Side-chain replacements in a minibinder against a bacterial SnoaL-like protein

Target, a bacterial SnoaL-like domain-containing protein: MTQEIVMDANAYDLSQKTAEIMRRYNDVFQRHDPSALAELVAEDCVIENTVPAPDGARHAGKEACVGLWTAIATQAGTRFDIEETFVAGDRATIRWRYFMTDGNSLRGVNLMRVADGRIVEAMGYVKG

Starting minibinder: SDSDDEELIEEIRALVRDALGERNSPRKHMIAMEIKALLAQIKNKSERIEAIMEAIDDYLDSGDYDSYKDLIRLLLGFGEREDDDE

Co-folded model of the target and the binder:
């Protein structure tokens, strides 16, 4: 049916836009350069991050979200390996490993959502 | 404004209480990072806040036990209200 074809094309276009946002987001952390965050993050963005149990710290609004991600991105001596970025429509999952300066590492996943070309939601989970 | 700082400080106090109970080394780092992020948003930073931020940076840079102990000593006072009046 023609409706199914149109829905597939719209999903593909949205997925391409989401993938570009995720690429720029990942580059923030891999290059230790938070400068793109002001453009990437929506005014109403919410992060529920990886710690503490049970729900993770909540950061609501652009200023809070950019603040958290800037602090993470600019921590010297750390490194993110991006294991996979999977995108479907306006959503993405990012699997990552975070290397700390003491030689420890932690694996996690972010569940991301975009709207109107900007990140509106990030839910962080780490292996316990 | 000063009321924005007060809200941030209360959220930081909750994270400090969680940090004092955390025993898993990678999770300690993540909580310290969360505290650092909120402290960075405080507009009127006290000497105590600046000392805590420096101690967090030391801990995040080294990960060693001595730097963690120094951080915990500073955080113990921050999570408490000193003026209990009683």
């Amino acid at each position: 049916m023609t409706q199914e074809i149109v829905m597939d094309a719209n999903a593909y276009d949205l997925s391409q836009k989401t993938a570009e946002i995720m690429r720029r987001y990942n580059d923030v952390f891999q290059r230790h350069d938070p400068s793109a965050l002001a453009e990437l993050v929506a005014e109403d963005c919410v992060i529920e991050n990886t710690v503490p149990a049970p729900d993770g710290a909540r950061h609501a609004g652009k200023e809070a979200c950019v603040g958290l991600w800037t602090a993470i991105a600019t921590q010297a001596g750390t490194r993110f390996d991006i294991e996979e970025t999977f995108v479907a429509g306006d959503r993405a999952t990012i699997r990552w490993r975070y290397f700390m300066t003491d030689g420890n590492s932690l694996r996690g996943v972010n569940l991301m959502r975009v709207a109107d070309g900007r990140i509106v939601e990030a839910m962080g989970y780490v292996k316990g | 404004s000063d009321s924005d700082d007060e809200e941030l400080i209360e959220e930081i106090r909750a994270l400090v209480r969680d940090a004092l109970g955390e025993r898993n080394s990678p999770r300690k780092h993540m909580i310290a990072m969360e505290i650092k992020a909120l402290l960075a948003q405080i507009k009127n930073k006290s000497e105590r806040i600046e000392a805590i931020m420096e101690a967090i940076d030391d801990y995040l840079d080294s990960g060693d036990y001595d730097s963690y102990k120094d951080l915990i000593r500073l955080l113990l006072g921050f999570g408490e209200r000193e003026d209990d009046d009683e």

The site combined a helical stretch of the target, including Ala64, Leu68, Ala71 and Ile72, with strands carrying His59, Tyr98, Met100 and Leu106. Loops bearing Asn49 to Pro52, Gln75 and Thr101 bordered it. The binder lay across this surface mainly through its second helix, with smaller contacts from the first and third. All structures and outcomes here were computed, and none was measured. Each design was compared with the template, the best design up to that point, beginning with the starting sequence.

L15K+K36E ranked far worse than the template. The binder's Leu15 had rested against the target's Pro52, while its Lys36 only grazed the target's Gln75. A proline ring offers a nonpolar surface and nothing to balance a charge, so lysine was plausibly a poor substitute for leucine. The new complex could not be modelled reliably, however, and the charge reversal at position 36 may also have mattered.

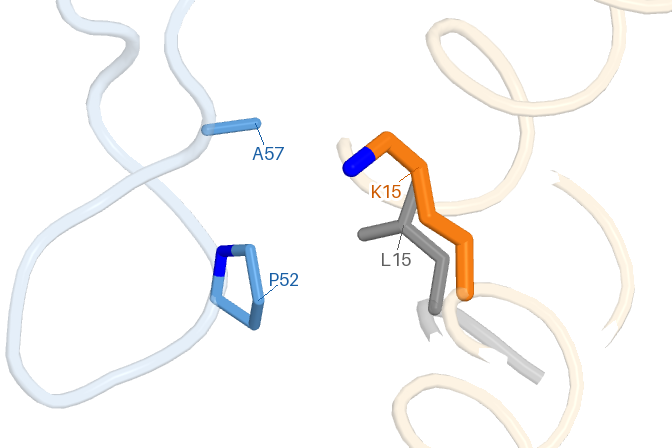
L15K near the target's Pro52 and Ala57, with the old side chain in gray, the new one in orange and target residues in blue. These views use one predicted model apiece and draw its polar contacts as dashes; the description keeps to bonds found in a majority of the models.

E34K+L60Y was predicted to diminish binding greatly, and it also yielded no dependable binding geometry. The binder's Glu34 had formed hydrogen bonds with the target's Asn49 and His59. Its Leu60 had touched the target's Gln75 and made a backbone hydrogen bond to Thr101. Lysine cannot accept hydrogen bonds as a carboxylate does, and tyrosine needs more room than leucine, so either replacement could have disrupted the fit.

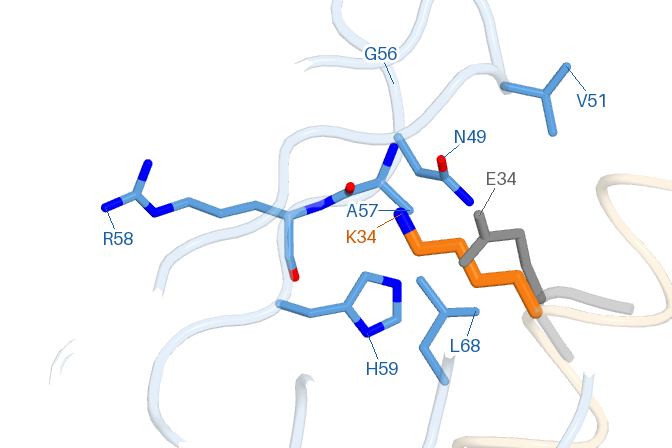
E34K, laid onto the earlier design's pose, among the target's Asn49, Val51, His59 and Leu68.

Q41F+G63A ranked better and became the template. Where the binder's Gln41 had touched the target's Ala64, Phe41 reached Glu63 as well. A flat aromatic ring can cover the exposed face of a helix, especially where the side chains are small. The binder's Ala63 meanwhile settled against the target's Asp102, which glycine had only brushed. Elsewhere, the binder's Arg27 gained contacts with the target's Val51, Val126 and the backbone of Lys127, while Met30, Met33 and Leu38 of the binder gave up some contact. The improvement belonged to the pair together.

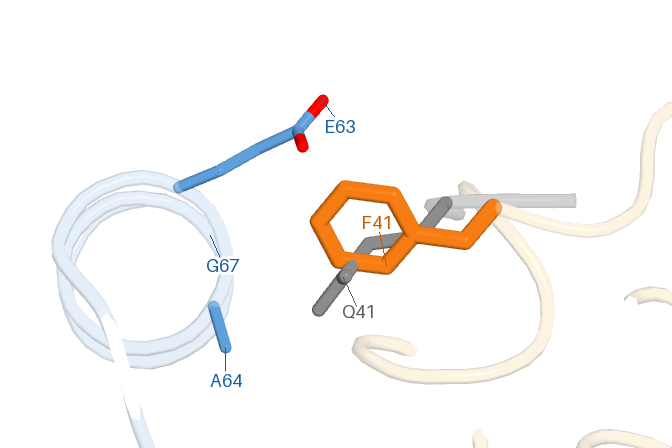
Q41F beside the target's Glu63, Ala64 and Gly67.

With D18A alone, predicted affinity rose, and the replacement was carried forward. Both Asp18 and Ala18 of the binder lay against the target's Pro52, so a new contact did not account for the gain. More likely, alanine avoided the cost of stripping water from a carboxylate beside a nonpolar ring. It also favors a helical backbone more than aspartate does.

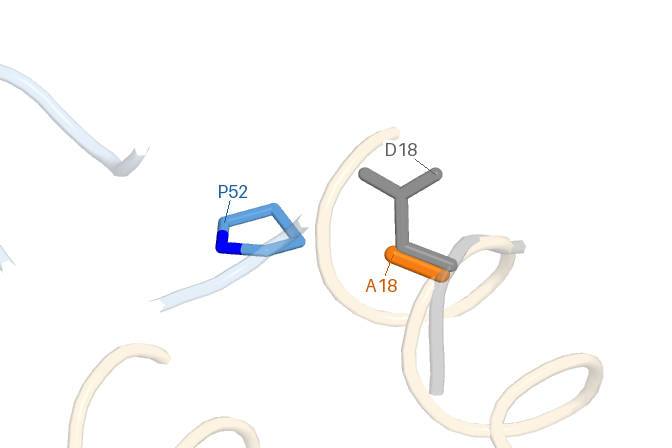
D18A next to the target's Pro52.

A18G+E34I was expected to reduce affinity sharply. Without its methyl group, binder position 18 scarcely reached the target's Pro52, and glycine also tends to loosen helices. The binder's Ile34 touched the target's Asn49 but could not reproduce the hydrogen bonds to Asn49 and His59. The binder's Met30 also lost the target's Val51. Both replacements removed an interaction, so the penalty could not be assigned to just one.

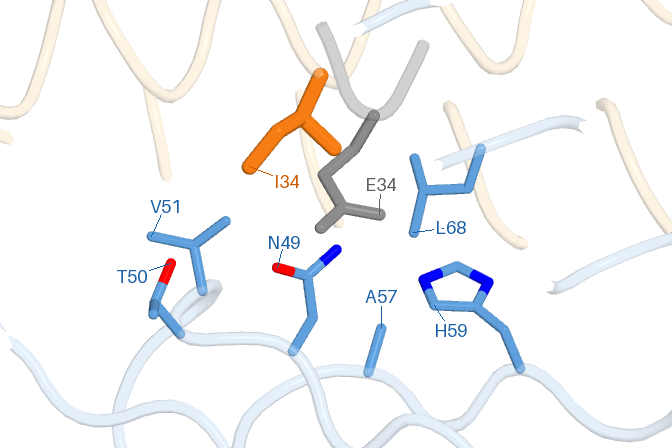
E34I with the target's Asn49, Val51, Ala57, His59 and Leu68.

E34D+A63S ranked worse, although both changes were conservative. The binder's Asp34 kept the hydrogen bonds to the target's Asn49 and His59, and its Ser63 stayed against the target's Asp102. Aspartate is one methylene shorter than glutamate, and keeping those bonds may have required a small shift of the helix. Consistent with that, the binder's Leu38 gained the target's His59, while its Met30 lost Val51 and its Phe41 lost Gly67. A cost from the more polar serine remained possible.

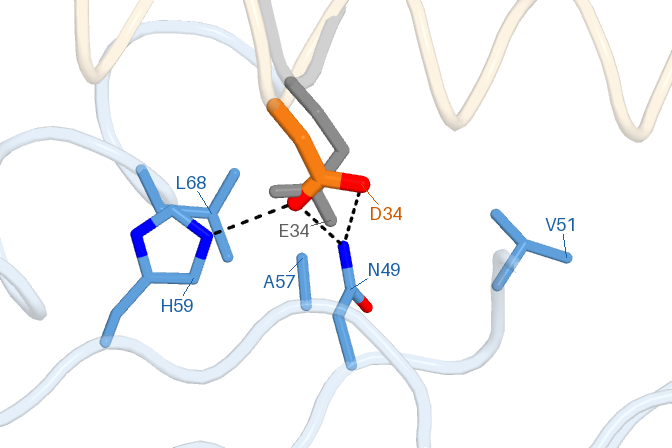
E34D near the target's Asn49, Ala57 and His59.

S25L+D57L left the ranking essentially unchanged, and the template stayed. The binder's Ser25 had skimmed the target's Met100, Asp102 and Asn104, whereas Leu25 found no lasting partner. Binder position 57 remained at the fringe of the target's Gln75 with either side chain. A hydrophobic group helps chiefly when it is buried, and neither leucine appeared to be buried against the target.

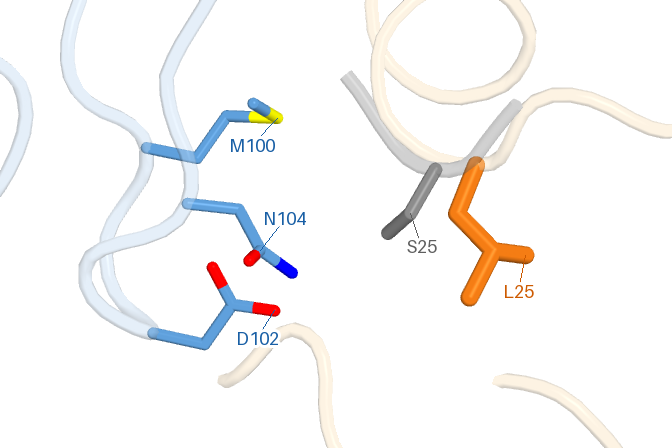
S25L near the target's Met100, Asp102 and Asn104.

S25R+F41Y made no appreciable difference to predicted binding. The binder's Arg25 reached the target's Met100 and formed a salt bridge with Asp102. Its Tyr41 made a hydrogen bond to the backbone of the target's Glu63, but gave up the contacts phenylalanine had with Ala64 and Gly67. Exposed polar interactions compete with water and often yield little, which may explain the result, though a gain and a loss could also have cancelled. Neither replacement was kept.

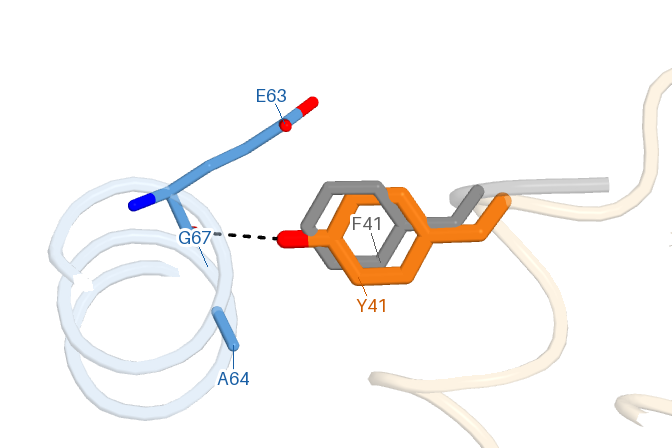
F41Y alongside the target's Glu63, Ala64 and Gly67.

H29F+M30L was predicted to boost binding and became the template. The binder's His29 had touched the target's Met100 and formed a hydrogen bond with Tyr98. Phe29 gave up that bond and nestled against Thr78, Tyr98 and Met100. The binder's Leu30 retained the target's Val51, Tyr98 and Leu106, but no longer reached Trp96 or Val126 as methionine had. The backbone of the binder's Leu60 also gained a hydrogen bond to the target's Gln75. The largely nonpolar patch probably suited phenylalanine, and leucine has less flexibility to lose on binding than methionine, but their separate contributions were not resolved.

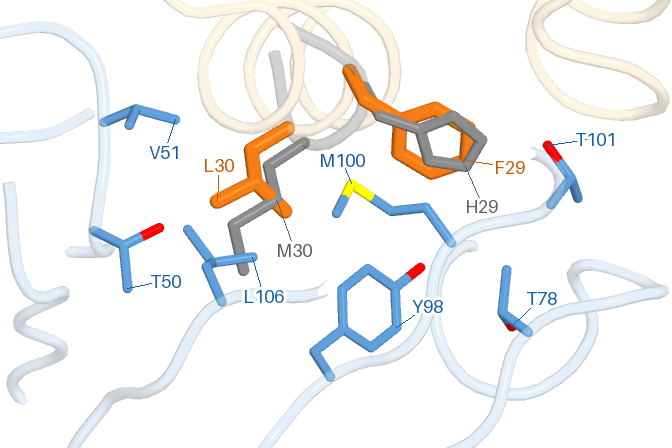
H29F and M30L among the target's Val51, Thr78, Tyr98, Met100 and Leu106.

For I31Y+M33L, predicted affinity held about steady. The binder's Tyr31 covered the target's Val51 and Pro52, just as isoleucine had. Its Leu33 kept the target's Ile72 and reached Tyr98, but lost Ala71 and Gln75. The design seemed to exchange one adequate nonpolar fit for another, and it was not adopted.

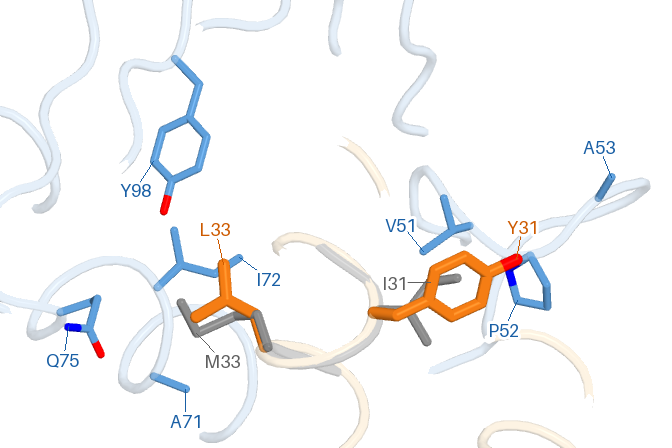
I31Y and M33L with the target's Val51, Pro52, Ala71, Ile72, Gln75 and Tyr98.

K28R+I49A ranked level with the template. Neither binder position had a persistent contact with the target, before or after. Position 28 was instructive because it sat between the binder's Arg27 and Phe29, which both met the target. A helix turns about 100 degrees per residue, so neighbors in sequence can face quite different surroundings.

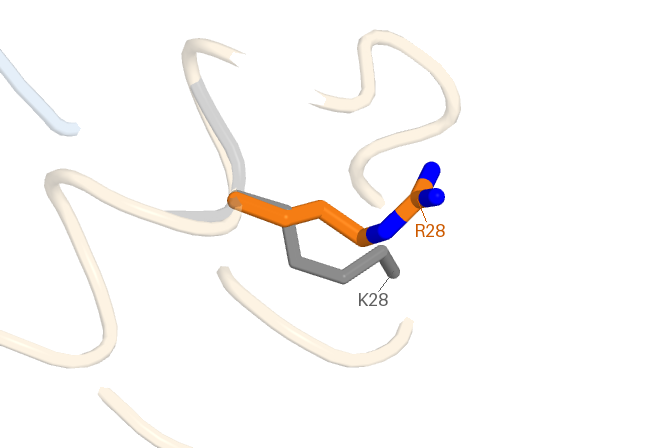
K28R, with no target residue close enough to be drawn.

D4K+K69Q had no clear effect on expected affinity. These positions, in the binder's first and fourth helices, made no sustained contact with the target in either design. Reversing one charge and removing another away from the interface apparently mattered little, and the template was retained.

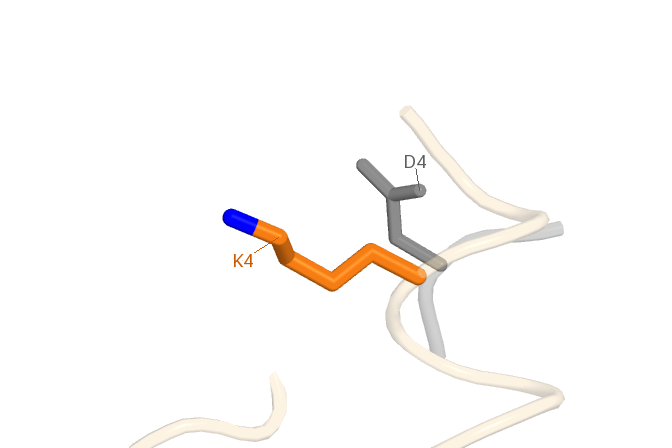
D4K, with no target residue within drawing range.

I31Y by itself ranked about the same as the template. The binder's Tyr31 again lay over the target's Val51 and Pro52. Small gains elsewhere, such as the binder's Leu30 reaching the target's Val126, came with losses, including its Arg27 leaving Val51. This single replacement showed that the position had room for a larger ring but drew no evident benefit from it.

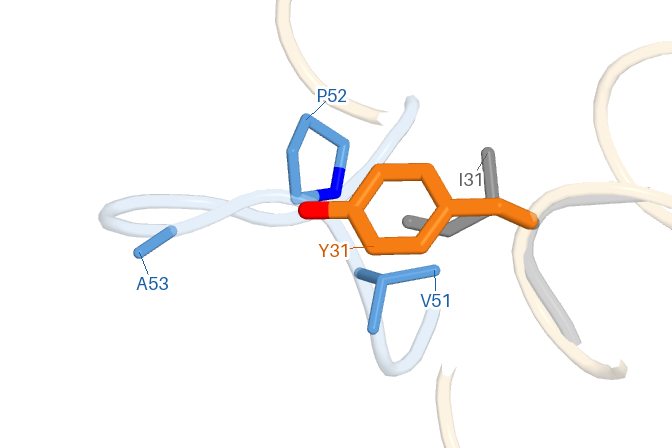
I31Y beside the target's Val51, Pro52 and Ala53.

With I31Y+A40N, predicted binding was likewise unaltered. The binder's Tyr31 had the same partners as before, and position 40 stayed clear of the target as either alanine or asparagine. The added amide therefore had no steady partner across the interface, even though it was next to the binder's Phe41.

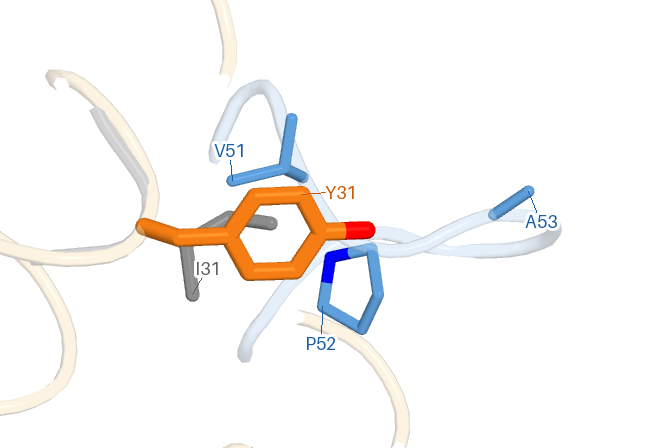
I31Y, from the design that also carried A40N, near the target's Val51 and Pro52.

S25K+I31Y neither raised nor lowered predicted affinity noticeably. The binder's Lys25 formed a salt bridge with the target's Asp102, which serine had only grazed, and Tyr31 kept its usual place. Since I31Y alone had been neutral, this design suggested more directly than the arginine one that a salt bridge at this edge added little. The template again stood.

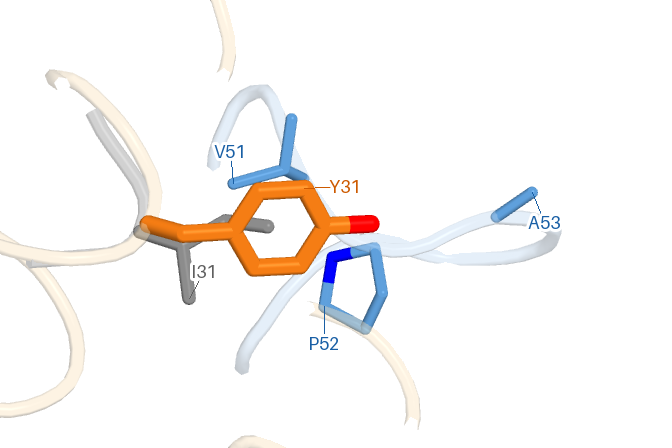
I31Y, from the design that also carried S25K, next to the target's Val51 and Pro52.

E34Y+K36Y ranked far below the template. The binder's Tyr34 touched the target's Asn49, Val51 and Leu68 and formed a hydrogen bond with Thr50, but the bonds from glutamate to Asn49 and His59 were gone. Its Tyr36 lost the slight contact lysine had with the target's Gln75, and the binder's Asp61 lost a hydrogen bond to that residue too. The broader contact at position 34 apparently could not stand in for the carboxylate, although position 36 may have shared the blame.

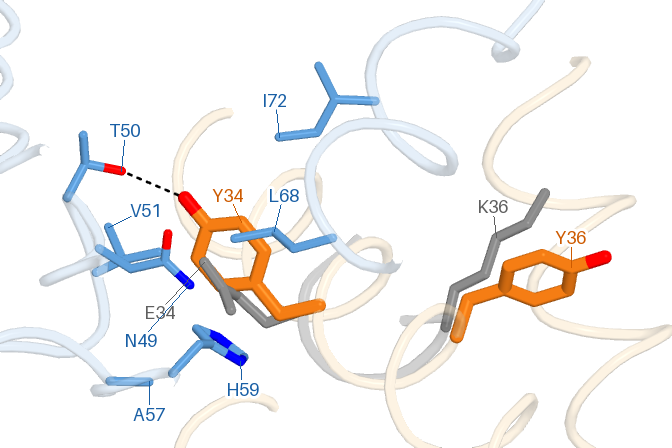
E34Y and K36Y, with the target's Asn49, Thr50, Val51, His59 and Leu68.

Under L30W+S62Q, predicted affinity fell steeply. The binder's Trp30 reached the target's Ile72, Phe80 and Trp96 and formed a hydrogen bond with Thr50. It kept Tyr98 but lost Val51 and Leu106, both of which leucine had touched. Binder position 62 was marginal before and after, brushing the target's Thr101. The bulky, rigid indole was thus the likelier cause, perhaps by disturbing the seating of the helix, since the binder's Glu34 and Phe41 also changed contacts. The new contacts alone would not have suggested such a loss.

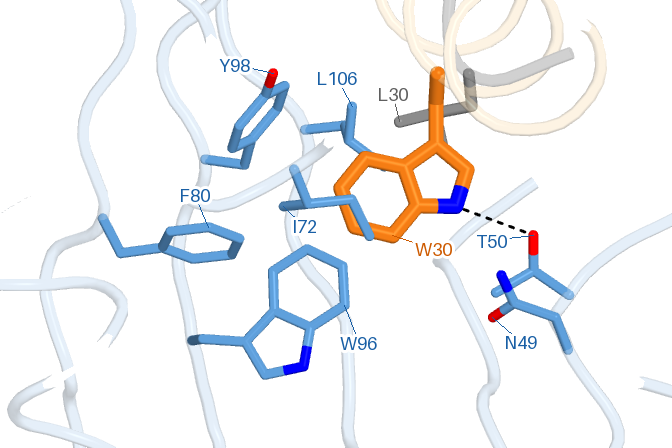
L30W among the target's Thr50, Ile72, Phe80, Trp96, Tyr98 and Leu106.

I9V+M33L ranked on a par with the template. Binder position 9 had no regular contact with the target. The binder's Leu33 held the target's Ile72 and Gln75 while losing Ala71. Ile72 was the partner shared by methionine and leucine in both comparisons, suggesting that either side chain could serve there.

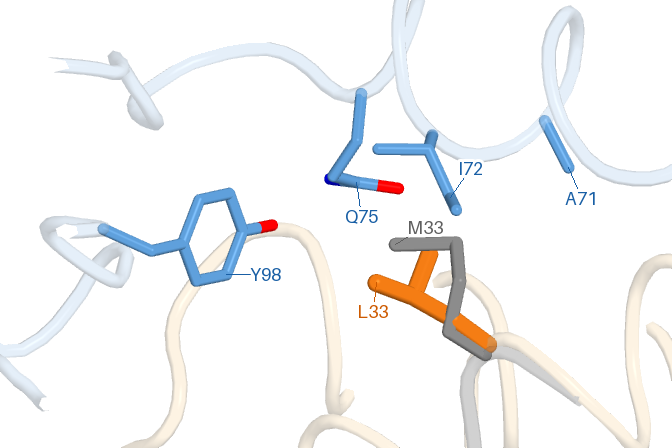
M33L near the target's Ala71, Ile72, Gln75 and Tyr98.

The best design overall was therefore the template carrying D18A+H29F+M30L+Q41F+G63A. It ranked far better than the start, and its interface was predicted with confidence.

Final sequence: SDSDDEELIEEIRALVRAALGERNSPRKFLIAMEIKALLAFIKNKSERIEAIMEAIDDYLDSADYDSYKDLIRLLLGFGEREDDDE

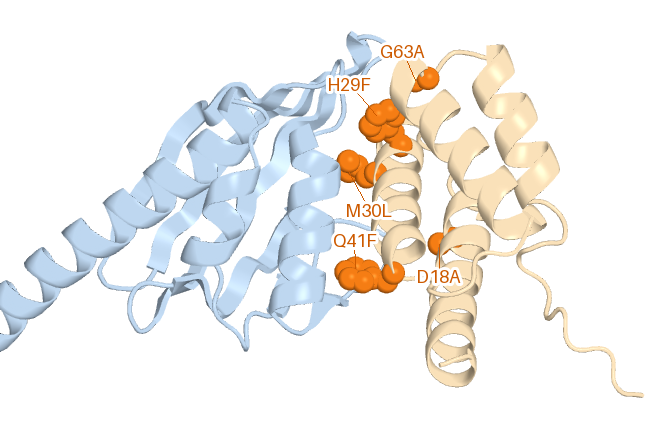
The whole final complex, with the target in pale blue, the binder in pale orange and side chains that differ from the start as orange spheres.

Taken together, the predictions favored a largely nonpolar face on the binder's second helix. Phe29 covered the target's Thr78, Tyr98 and Met100, a medium-sized Leu30 fitted against Val51, Tyr98 and Leu106, and the binder's Pro26 added contact with Met100 and Leu106. Along the target's helix, the binder offered methionine or leucine at 33 for Ile72, Ala37 for Leu68, and an aromatic ring at 41 near Glu63 and Ala64. Around the target's Pro52, the favored binder residues were Leu15, a small nonpolar Ala18, and isoleucine or tyrosine at 31. At the other edge, the binder's Leu60 backbone and Asp61 supplied hydrogen bonds to the target's Gln75, and its Ala63 met Asp102.

The main polar preference was for glutamate at binder position 34, facing the target's Asn49 and His59. Every design that replaced it ranked worse, least severely with aspartate, though each also carried another replacement. With the same caution about paired changes, the predictions argued against lysine at 15, glycine at 18 and tryptophan at 30. Salt bridges from binder position 25 and changes away from the interface brought no predicted gain, so the preferred binder kept Glu34 and surrounded it with nonpolar side chains sized to the surfaces they met.